Interviewer: What is the target, and where does the binder sit?

Designer: It is the HicA-like toxin of a HicAB toxin-antitoxin system from Actinomycetes. The site spans strands, loops and part of a helix, and a 76-residue minibinder meets it with its second and third helices. All structures and outcomes here are computed predictions, not measurements.

Interviewer: The target sequence is: MGYWKKHPRKDLEEVLEVYDQHGWRVEDPPKYYRVKCPCGDHQRSIHLTPSNPNYGKQALQWLYRQPCTETEGGAGCR

The starting binder, our first baseline, is: SMEAAIAARLARPYVRELRRILRAARSKEERAFLADEYINSSIPRMEREVERRGLSDDAVAILLDRLDETVKAFDS

The predicted pose of the binder on its target:
């Protein structure tokens, strides 16, 4: 469990945990989440009640597409 | 409150566009995907508009509540 307000959907809470594990900062304003890469160049929102059942998977796919996330080709943002 | 009234006014064009998207979708699956895509892409614009007016993140939450209500009402 992270330092942010727990997401009410377990699958989306797991998504936030993966972002945190990759060094992304999790922010928890009211009613949504904002995830920011370590460099500050990339961010997206994770909303509380998405309609699409694939939302979590798509949020992880987005994470892995970001240059800051690619560990082997990666400029881990320092 | 004044902040809530401003946020409600700001929500109107987002709600209108979201309704248009929901009506145009050709399947339940497409509707869910397009609704989430619109909401997700709209949040940064909402944040900038709210910030420009000196409003708090609570105003963004109000806009999101209005969009969530719009999706729920359409699906009911």
């Amino acid at each position: 469990m992270g330092y942010w307000k727990k997401h009410p959907r377990k699958d989306l809470e797991e998504v936030l945990e993966v972002y945190d594990q990759h060094g992304w900062r999790v922010e928890d304003p009211p009613k949504y989440y904002r995830v920011k890469c370590p460099c500050g160049d990339h961010q997206r929102s994770i909303h509380l009640t998405p309609s699409n059942p694939n939302y979590g998977k798509q949020a992880l796919q987005w994470l892995y597409r970001q240059p800051c996330t690619e560990t082997e080709g990666g400029a881990g943002c320092r | 409150s004044m902040e809530a009234a401003i946020a409600a006014r700001l929500a109107r064009p987002y709600v209108r566009e979201l309704r248009r998207i929901l009506r145009a979708a050709r399947s339940k699956e497409e509707r869910a995907f397009l609704a989430d895509e619109y909401i997700n892409s709209s949040i940064p614009r909402m944040e900038r508009e709210v910030e420009r007016r000196g409003l708090s993140d609570d105003a963004v939450a109000i806009l999101l509540d209005r969009l969530d209500e719009t999706v729920k009402a359409f699906d009911s």

Binder Asn40, in helix 2, hydrogen-bonds to target Tyr55, and binder Asp68, in helix 3, to target Thr49. What do p.Asn40Asp and p.Asp68Val do?

Designer: This design is a far better predicted binder and becomes the baseline. Asp40 keeps the Tyr55 bond, forms a salt bridge with target Arg44 and hydrogen-bonds to target His47, while Val68 only grazes Thr49. A negative charge probably suits this basic patch, though the edits are not separated.

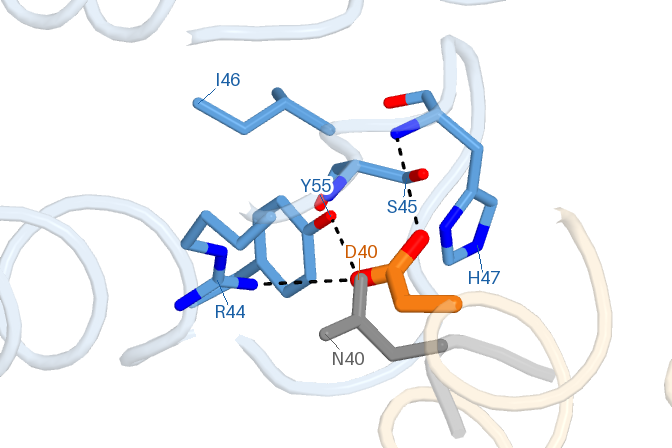
The p.Asn40Asp edit, old side chain gray and new orange, with target Arg44, His47 and Tyr55 in blue. Only one of the repeated predictions is pictured each time, with dashes for its possible hydrogen bonds; only those that persist from model to model count as bonds in the text.

Interviewer: In helix 3, Val60 rests on target Tyr32, and Asp75 has no lasting contact. What about p.Val60Thr with p.Asp75Asn?

Designer: The pair is computed to be favorable, and both edits carry forward. Thr60 still meets Tyr32, Asn75 stays free, and binder Leu64 gains contact with target His47. These small shifts do not clearly explain the gain.

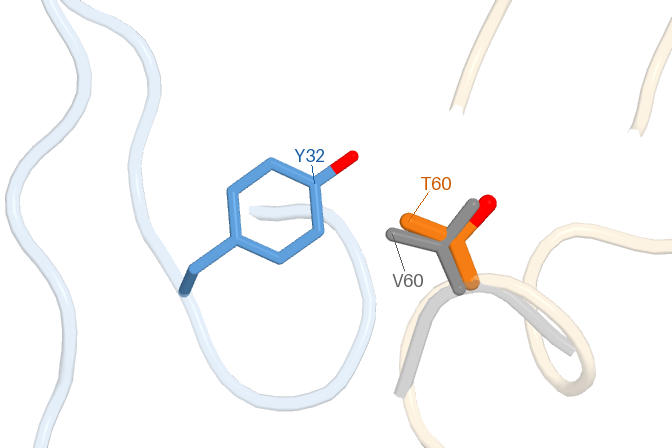
The p.Val60Thr edit beside target Tyr32.

Interviewer: Binder Ile43 touches target Tyr32 and Ser45, and Leu64 touches target Lys31, Tyr32 and His47. How do p.Ile43Leu and p.Leu64Gln fare?

Designer: A much weaker binder is expected. Leu43 keeps both partners, while Gln64 bonds to the Lys31 backbone and leaves His47. A polar amide may cover the Tyr32 ring poorly, but either edit could be responsible.

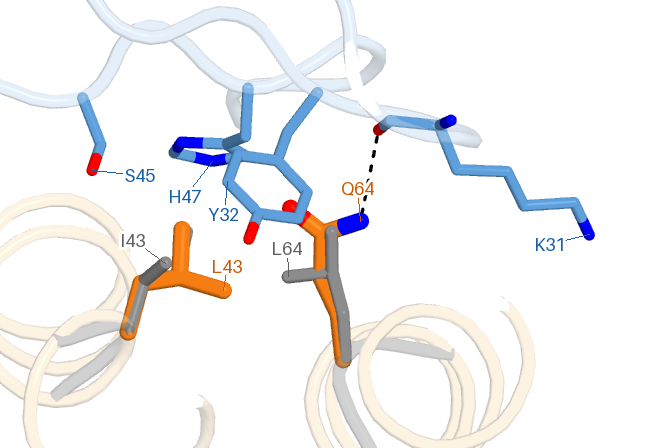
The p.Leu64Gln and p.Ile43Leu edits with target Lys31, Tyr32, Ser45 and His47.

Interviewer: Binder Asp36 hydrogen-bonds to target His47 and the backbone of Ser51 and Asn52, while Asp65 pairs with target Lys31. What follows from p.Asp36Thr and p.Asp65Leu?

Designer: They are computed to be strongly unfavorable, and no reliable pose emerges. Removing both carboxylates plausibly releases anchors on two target loops.

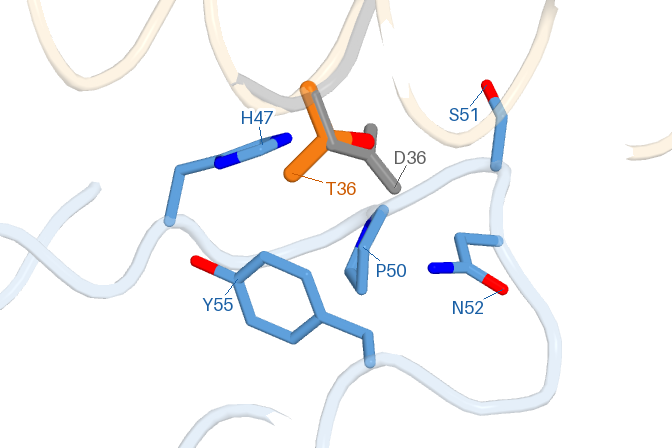
The p.Asp36Thr edit overlaid on the baseline pose, near target His47, Ser51 and Asn52.

Interviewer: Binder Ala32, in helix 2, lies against target Ser51 and Asn52. Suppose p.Ala32Gly comes with p.Leu64Ile, beside target Tyr32?

Designer: That is a poorer predicted binder. Gly32 hardly reaches the loop, and Ile64 touches only Tyr32. Glycine may cost both a methyl contact and helix stability.

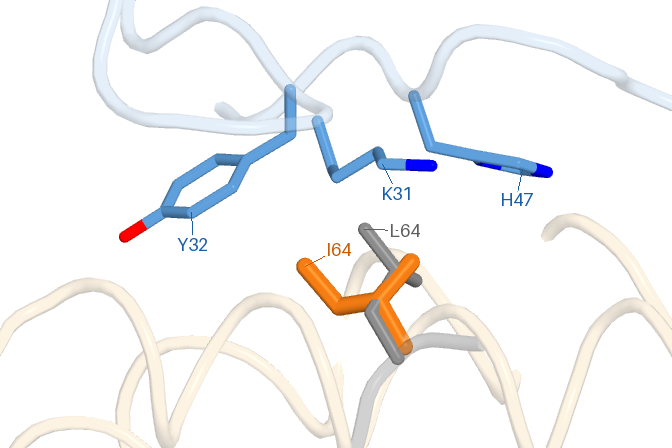
The p.Leu64Ile edit with target Lys31, Tyr32 and His47.

Interviewer: Binder Phe33 contacts target Gln58, and Ala61 sits against target Pro30 and Lys31. What of p.Phe33Tyr and p.Ala61Gln?

Designer: The design is expected to be a far weaker binder. Tyr33 retains Gln58, but Gln61 loses Pro30, and binder Asp65 loses its salt bridge. The longer side chain at 61 may crowd that loop.

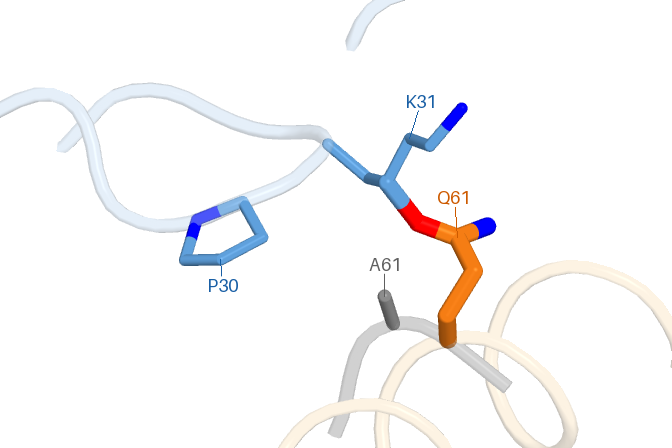
The p.Ala61Gln edit beside target Pro30 and Lys31.

Interviewer: Binder Asp40 engages target Arg44, His47 and Tyr55, and Thr60 meets target Tyr32. What happens with p.Asp40Tyr and p.Thr60Gly?

Designer: The result is a far poorer predicted binder, with no dependable placement. Likely costs are a bulky, neutral ring in the carboxylate's place and a glycine within helix 3.

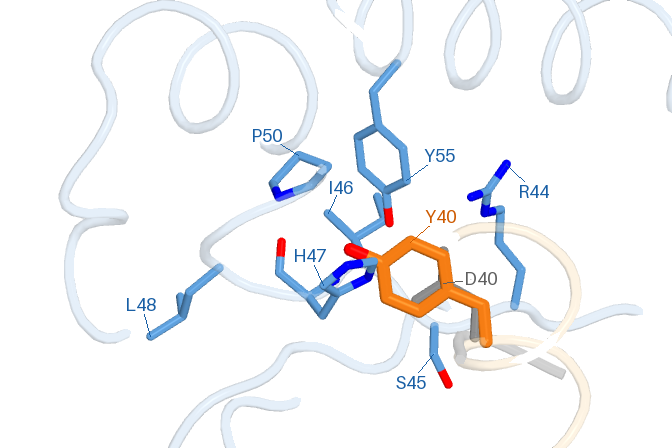
The p.Asp40Tyr edit overlaid on the baseline pose, near target Arg44, His47, Pro50 and Tyr55.

Interviewer: And at those same contacts, p.Asp40Tyr with p.Thr60Trp?

Designer: This too is computed to be strongly unfavorable, and the pose is uncertain. Losses with both tiny and large residues at 60 cast suspicion on the shared Tyr40 without isolating it.

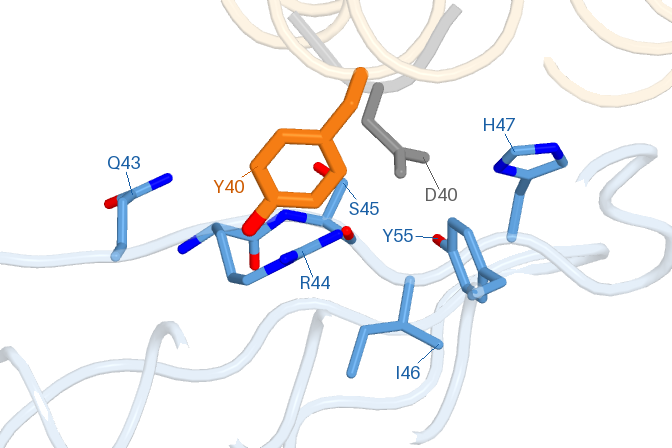
The p.Asp40Tyr edit overlaid on the baseline pose, near target Gln43, Arg44, His47 and Tyr55.

Interviewer: Binder Phe33 leans on target Gln58, and Val68 grazes target His47 and Thr49. How about p.Phe33Tyr with p.Val68Asp?

Designer: A weaker binder is expected. Asp68 hydrogen-bonds to both neighbors, while Tyr33 only brushes target Asn52 and Gln58. The new bonds may not repay the cost of stripping water from a charge.

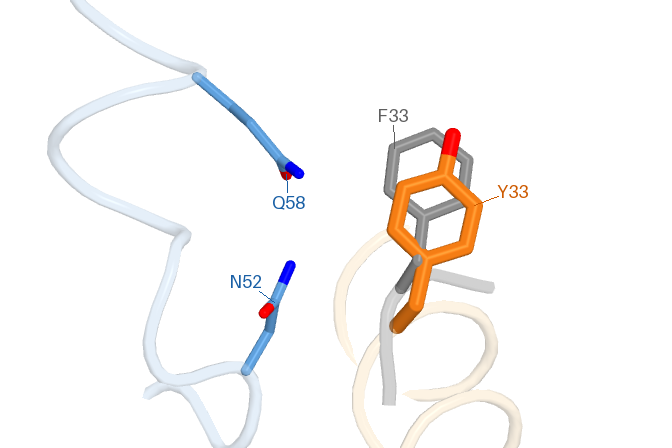
The p.Phe33Tyr edit with target Asn52 and Gln58.

Interviewer: With Ala32 against target Ser51 and Asn52, and Val68 scarcely engaged, what do p.Ala32Tyr and p.Val68His give?

Designer: They give a much poorer predicted binder. The new tyrosine reaches target Pro53 and His68 bonds to target His47, but binder Asp36 loses His47 and Phe33 loses target Gln58. The added contacts seem to displace more useful ones.

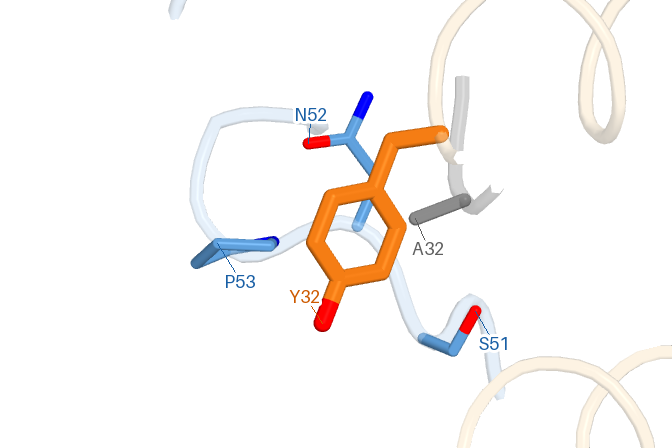
The p.Ala32Tyr edit with target Ser51, Asn52 and Pro53.

Interviewer: Binder Glu47, in helix 2, bonds to target Tyr32 and pairs with target Arg34, as Asp40 does with Arg44. What about p.Asp40Ser and p.Glu47Phe?

Designer: Together they are computed to be highly unfavorable. The binder has no trustworthy pose, perhaps because both arginines lose their acidic partners.

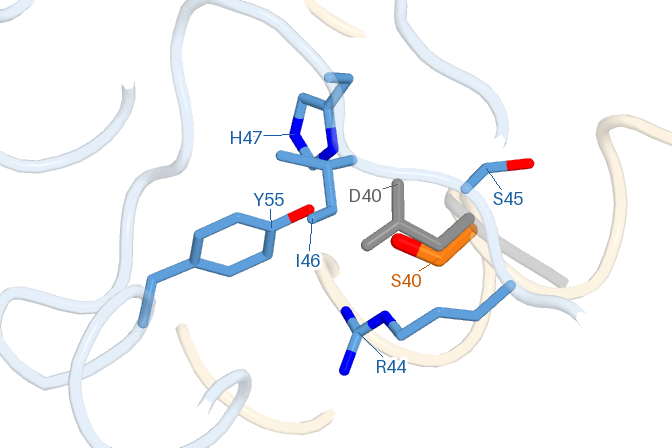
The p.Asp40Ser edit overlaid on the baseline pose, near target Arg44, His47 and Tyr55.

Interviewer: In helix 3, Asp58 skims target Pro30, while Leu64 spans target Lys31, Tyr32 and His47. How do p.Asp58Glu and p.Leu64Val compare?

Designer: This design is expected to be a stronger binder and becomes the baseline. Glu58 settles against Pro30, Val64 touches only Tyr32, and binder Asp40 gains a bond to the His47 backbone. Longer reach at 58 and less bulk at 64 may improve the seating, though their shares are unknown.

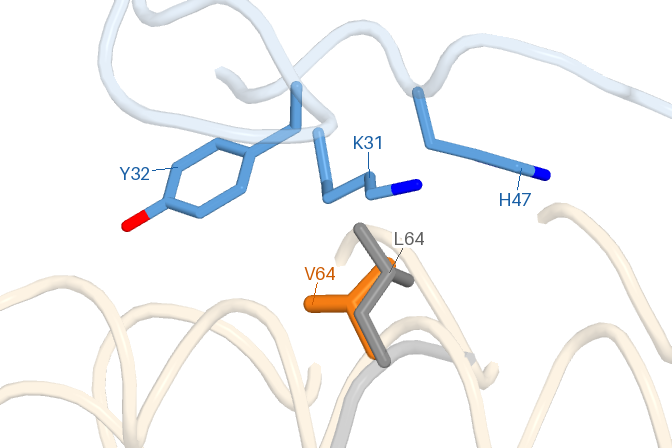
The p.Leu64Val edit with target Lys31, Tyr32 and His47.

Interviewer: Binder Asp36 holds target His47, Ser51 and Asn52, and Glu58 now meets target Pro30. What do p.Asp36Asn and p.Glu58Arg do?

Designer: They make a far poorer predicted binder without a settled pose. Asparagine may accept the loop's backbone hydrogen bonds less well, and arginine adds positive charge near a basic surface.

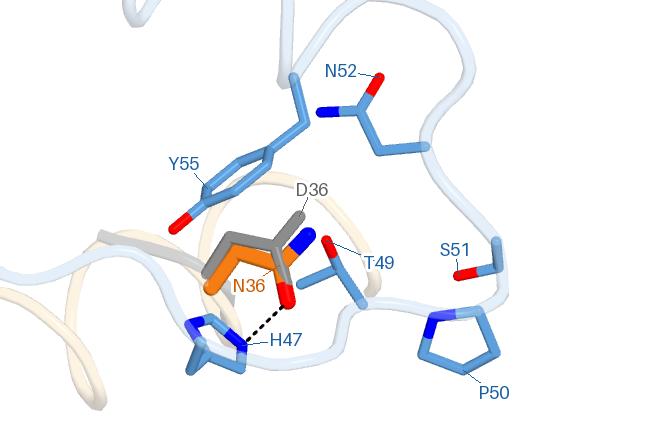
The p.Asp36Asn edit with target His47, Ser51, Asn52 and Tyr55.

Interviewer: Binder Glu47 reaches target Arg34 and Tyr32, and Val64 touches that same ring. What about p.Glu47Asp with p.Val64Phe?

Designer: The combination is computed to be strongly unfavorable, leaving the placement unclear. Aspartate may be too short to reach, or phenylalanine too large to fit.

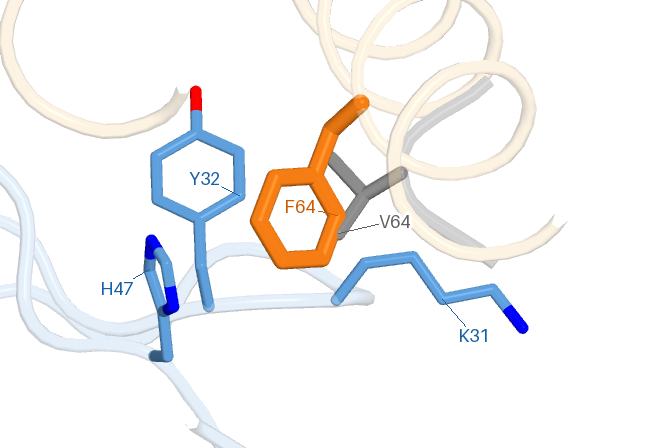
The p.Val64Phe edit with target Lys31, Tyr32 and His47.

Interviewer: Binder Ala61 and Val64 cover the target's Pro30 to Tyr32 stretch. How do p.Ala61Tyr and p.Val64Ile fare?

Designer: A much weaker binder is expected, and no pose is convincing. Crowding at 61 seems likely, as with glutamine, although Ile64 has also appeared in another losing pair.

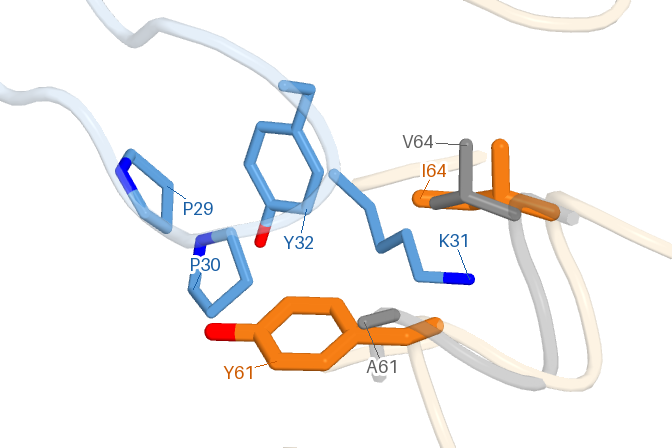
The p.Ala61Tyr and p.Val64Ile edits with target Pro29, Pro30, Lys31 and Tyr32.

Interviewer: On helix 2, Phe33 meets target Gln58, and Ile43 meets target Tyr32 and Ser45. What comes of p.Phe33His and p.Ile43Leu?

Designer: The design is a far poorer predicted binder. His33 makes only glancing contact, Leu43 leaves Ser45, and binder Asp40 trades its bond to the target His47 backbone for one to Ser45. Both Leu43 designs fall far behind, hinting that isoleucine's shape matters.

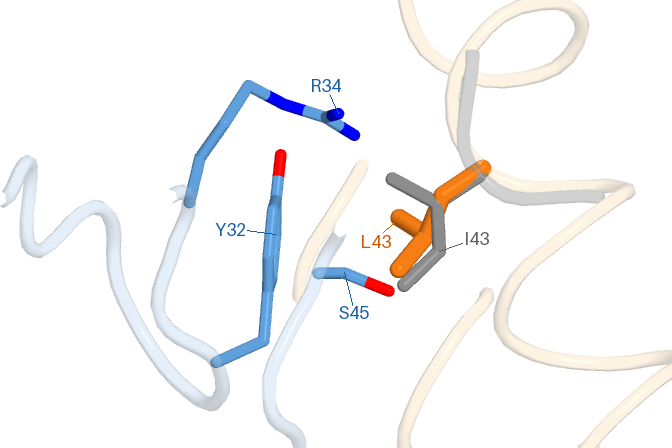
The p.Ile43Leu edit with target Tyr32, Arg34 and Ser45.

Interviewer: Binder Glu49 has no consistent target contact, and Val68 brushes target His47 and Thr49. What about p.Glu49Leu and p.Val68Lys?

Designer: These edits are computed to be unfavorable. Leu49 stays clear and Lys68 lies against His47, while binder Asp40 loses its backbone bond there and Ile43 leaves target Ser45. Lysine may disturb that network.

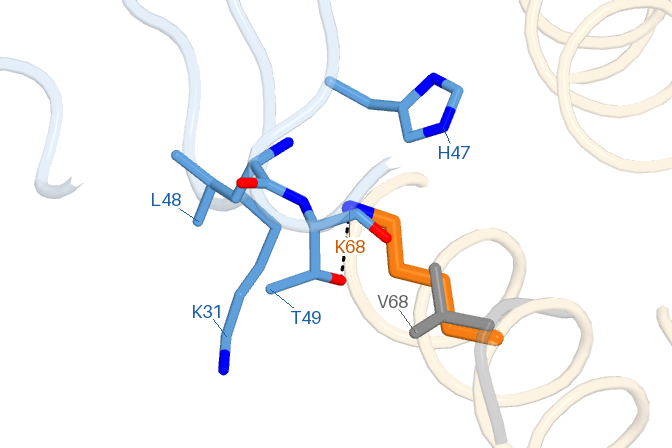
The p.Val68Lys edit with target Lys31, His47 and Thr49.

Interviewer: Binder Asp40 pairs with target Arg44, a helical turn from where Ile43 meets target Tyr32 and Ser45. What happens with p.Asp40Ser and p.Ile43Tyr?

Designer: This is expected to be a far weaker binder, with no reliable arrangement. Serine cannot supply the salt bridge, and tyrosine may overfill the space at 43.

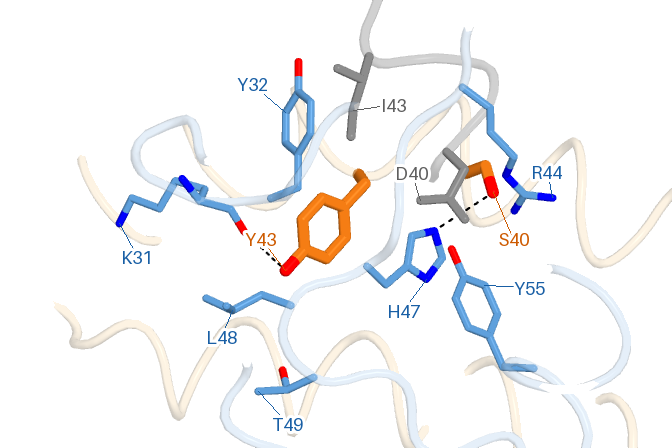
The p.Asp40Ser and p.Ile43Tyr edits with target Tyr32, Arg44, His47 and Tyr55.

Interviewer: And p.Asp40Thr with p.Ile43Ser, at those same contacts?

Designer: It is a much poorer predicted binder whose pose is unresolved. Losing a charge and a hydrophobic contact together probably loosens helix 2 from the target's strands.

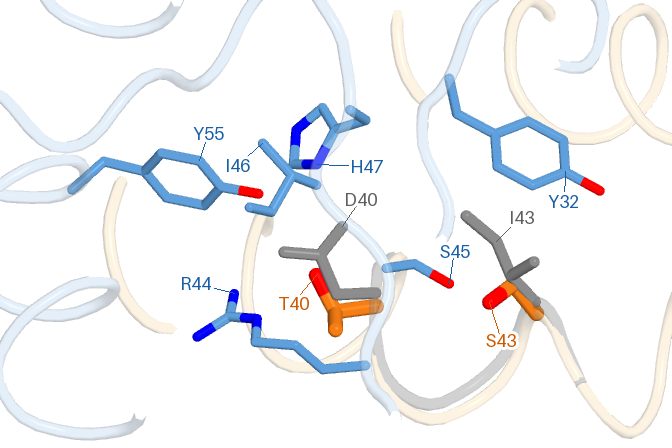
The p.Asp40Thr and p.Ile43Ser edits overlaid on the baseline pose, near target Tyr32, Arg44, Ser45 and His47.

Interviewer: Which design ranks highest overall?

Designer: The one carrying p.Asn40Asp, p.Asp58Glu, p.Val60Thr, p.Leu64Val, p.Asp68Val and p.Asp75Asn. It is a far better predicted binder than the start, with a confidently modelled interface.

Its sequence is: SMEAAIAARLARPYVRELRRILRAARSKEERAFLADEYIDSSIPRMEREVERRGLSDEATAILVDRLVETVKAFNS

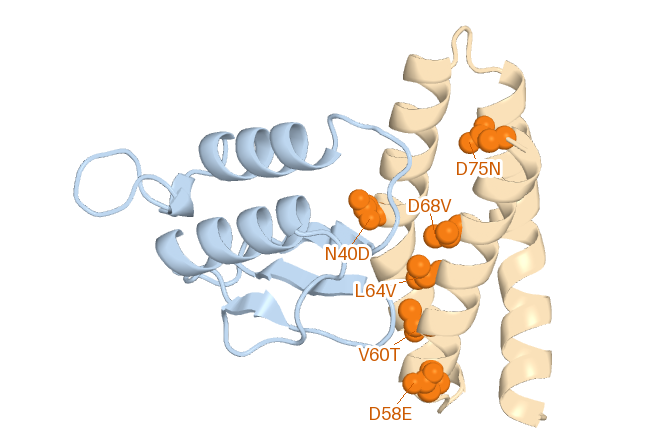
The final complex, with the target pale blue, the binder pale orange and side chains that differ from the start as orange spheres.

Interviewer: So what does this target want from a binder?

Designer: The predictions favor a row of acids on helix 2: Asp36 for target His47 and the Ser51 and Asn52 backbone, Asp40 for target Arg44, His47 and Tyr55, and Glu47 for target Arg34 and Tyr32. On helix 3, Asp65 pairs with target Lys31 and Glu58 reaches target Pro30.

Around target Tyr32, they favor the binder's beta-branched Ile43, Thr60 and Val64. Binder positions 32 and 61 suit alanine, with Phe33 against target Gln58 and a modest, uncharged Val68 at the edge.

They disfavor neutralizing or shortening the helix 2 acids, adding bulk against the loops, and gaining contacts at the expense of the His47 network. Because every edit comes paired with another, each single-position preference remains an inference.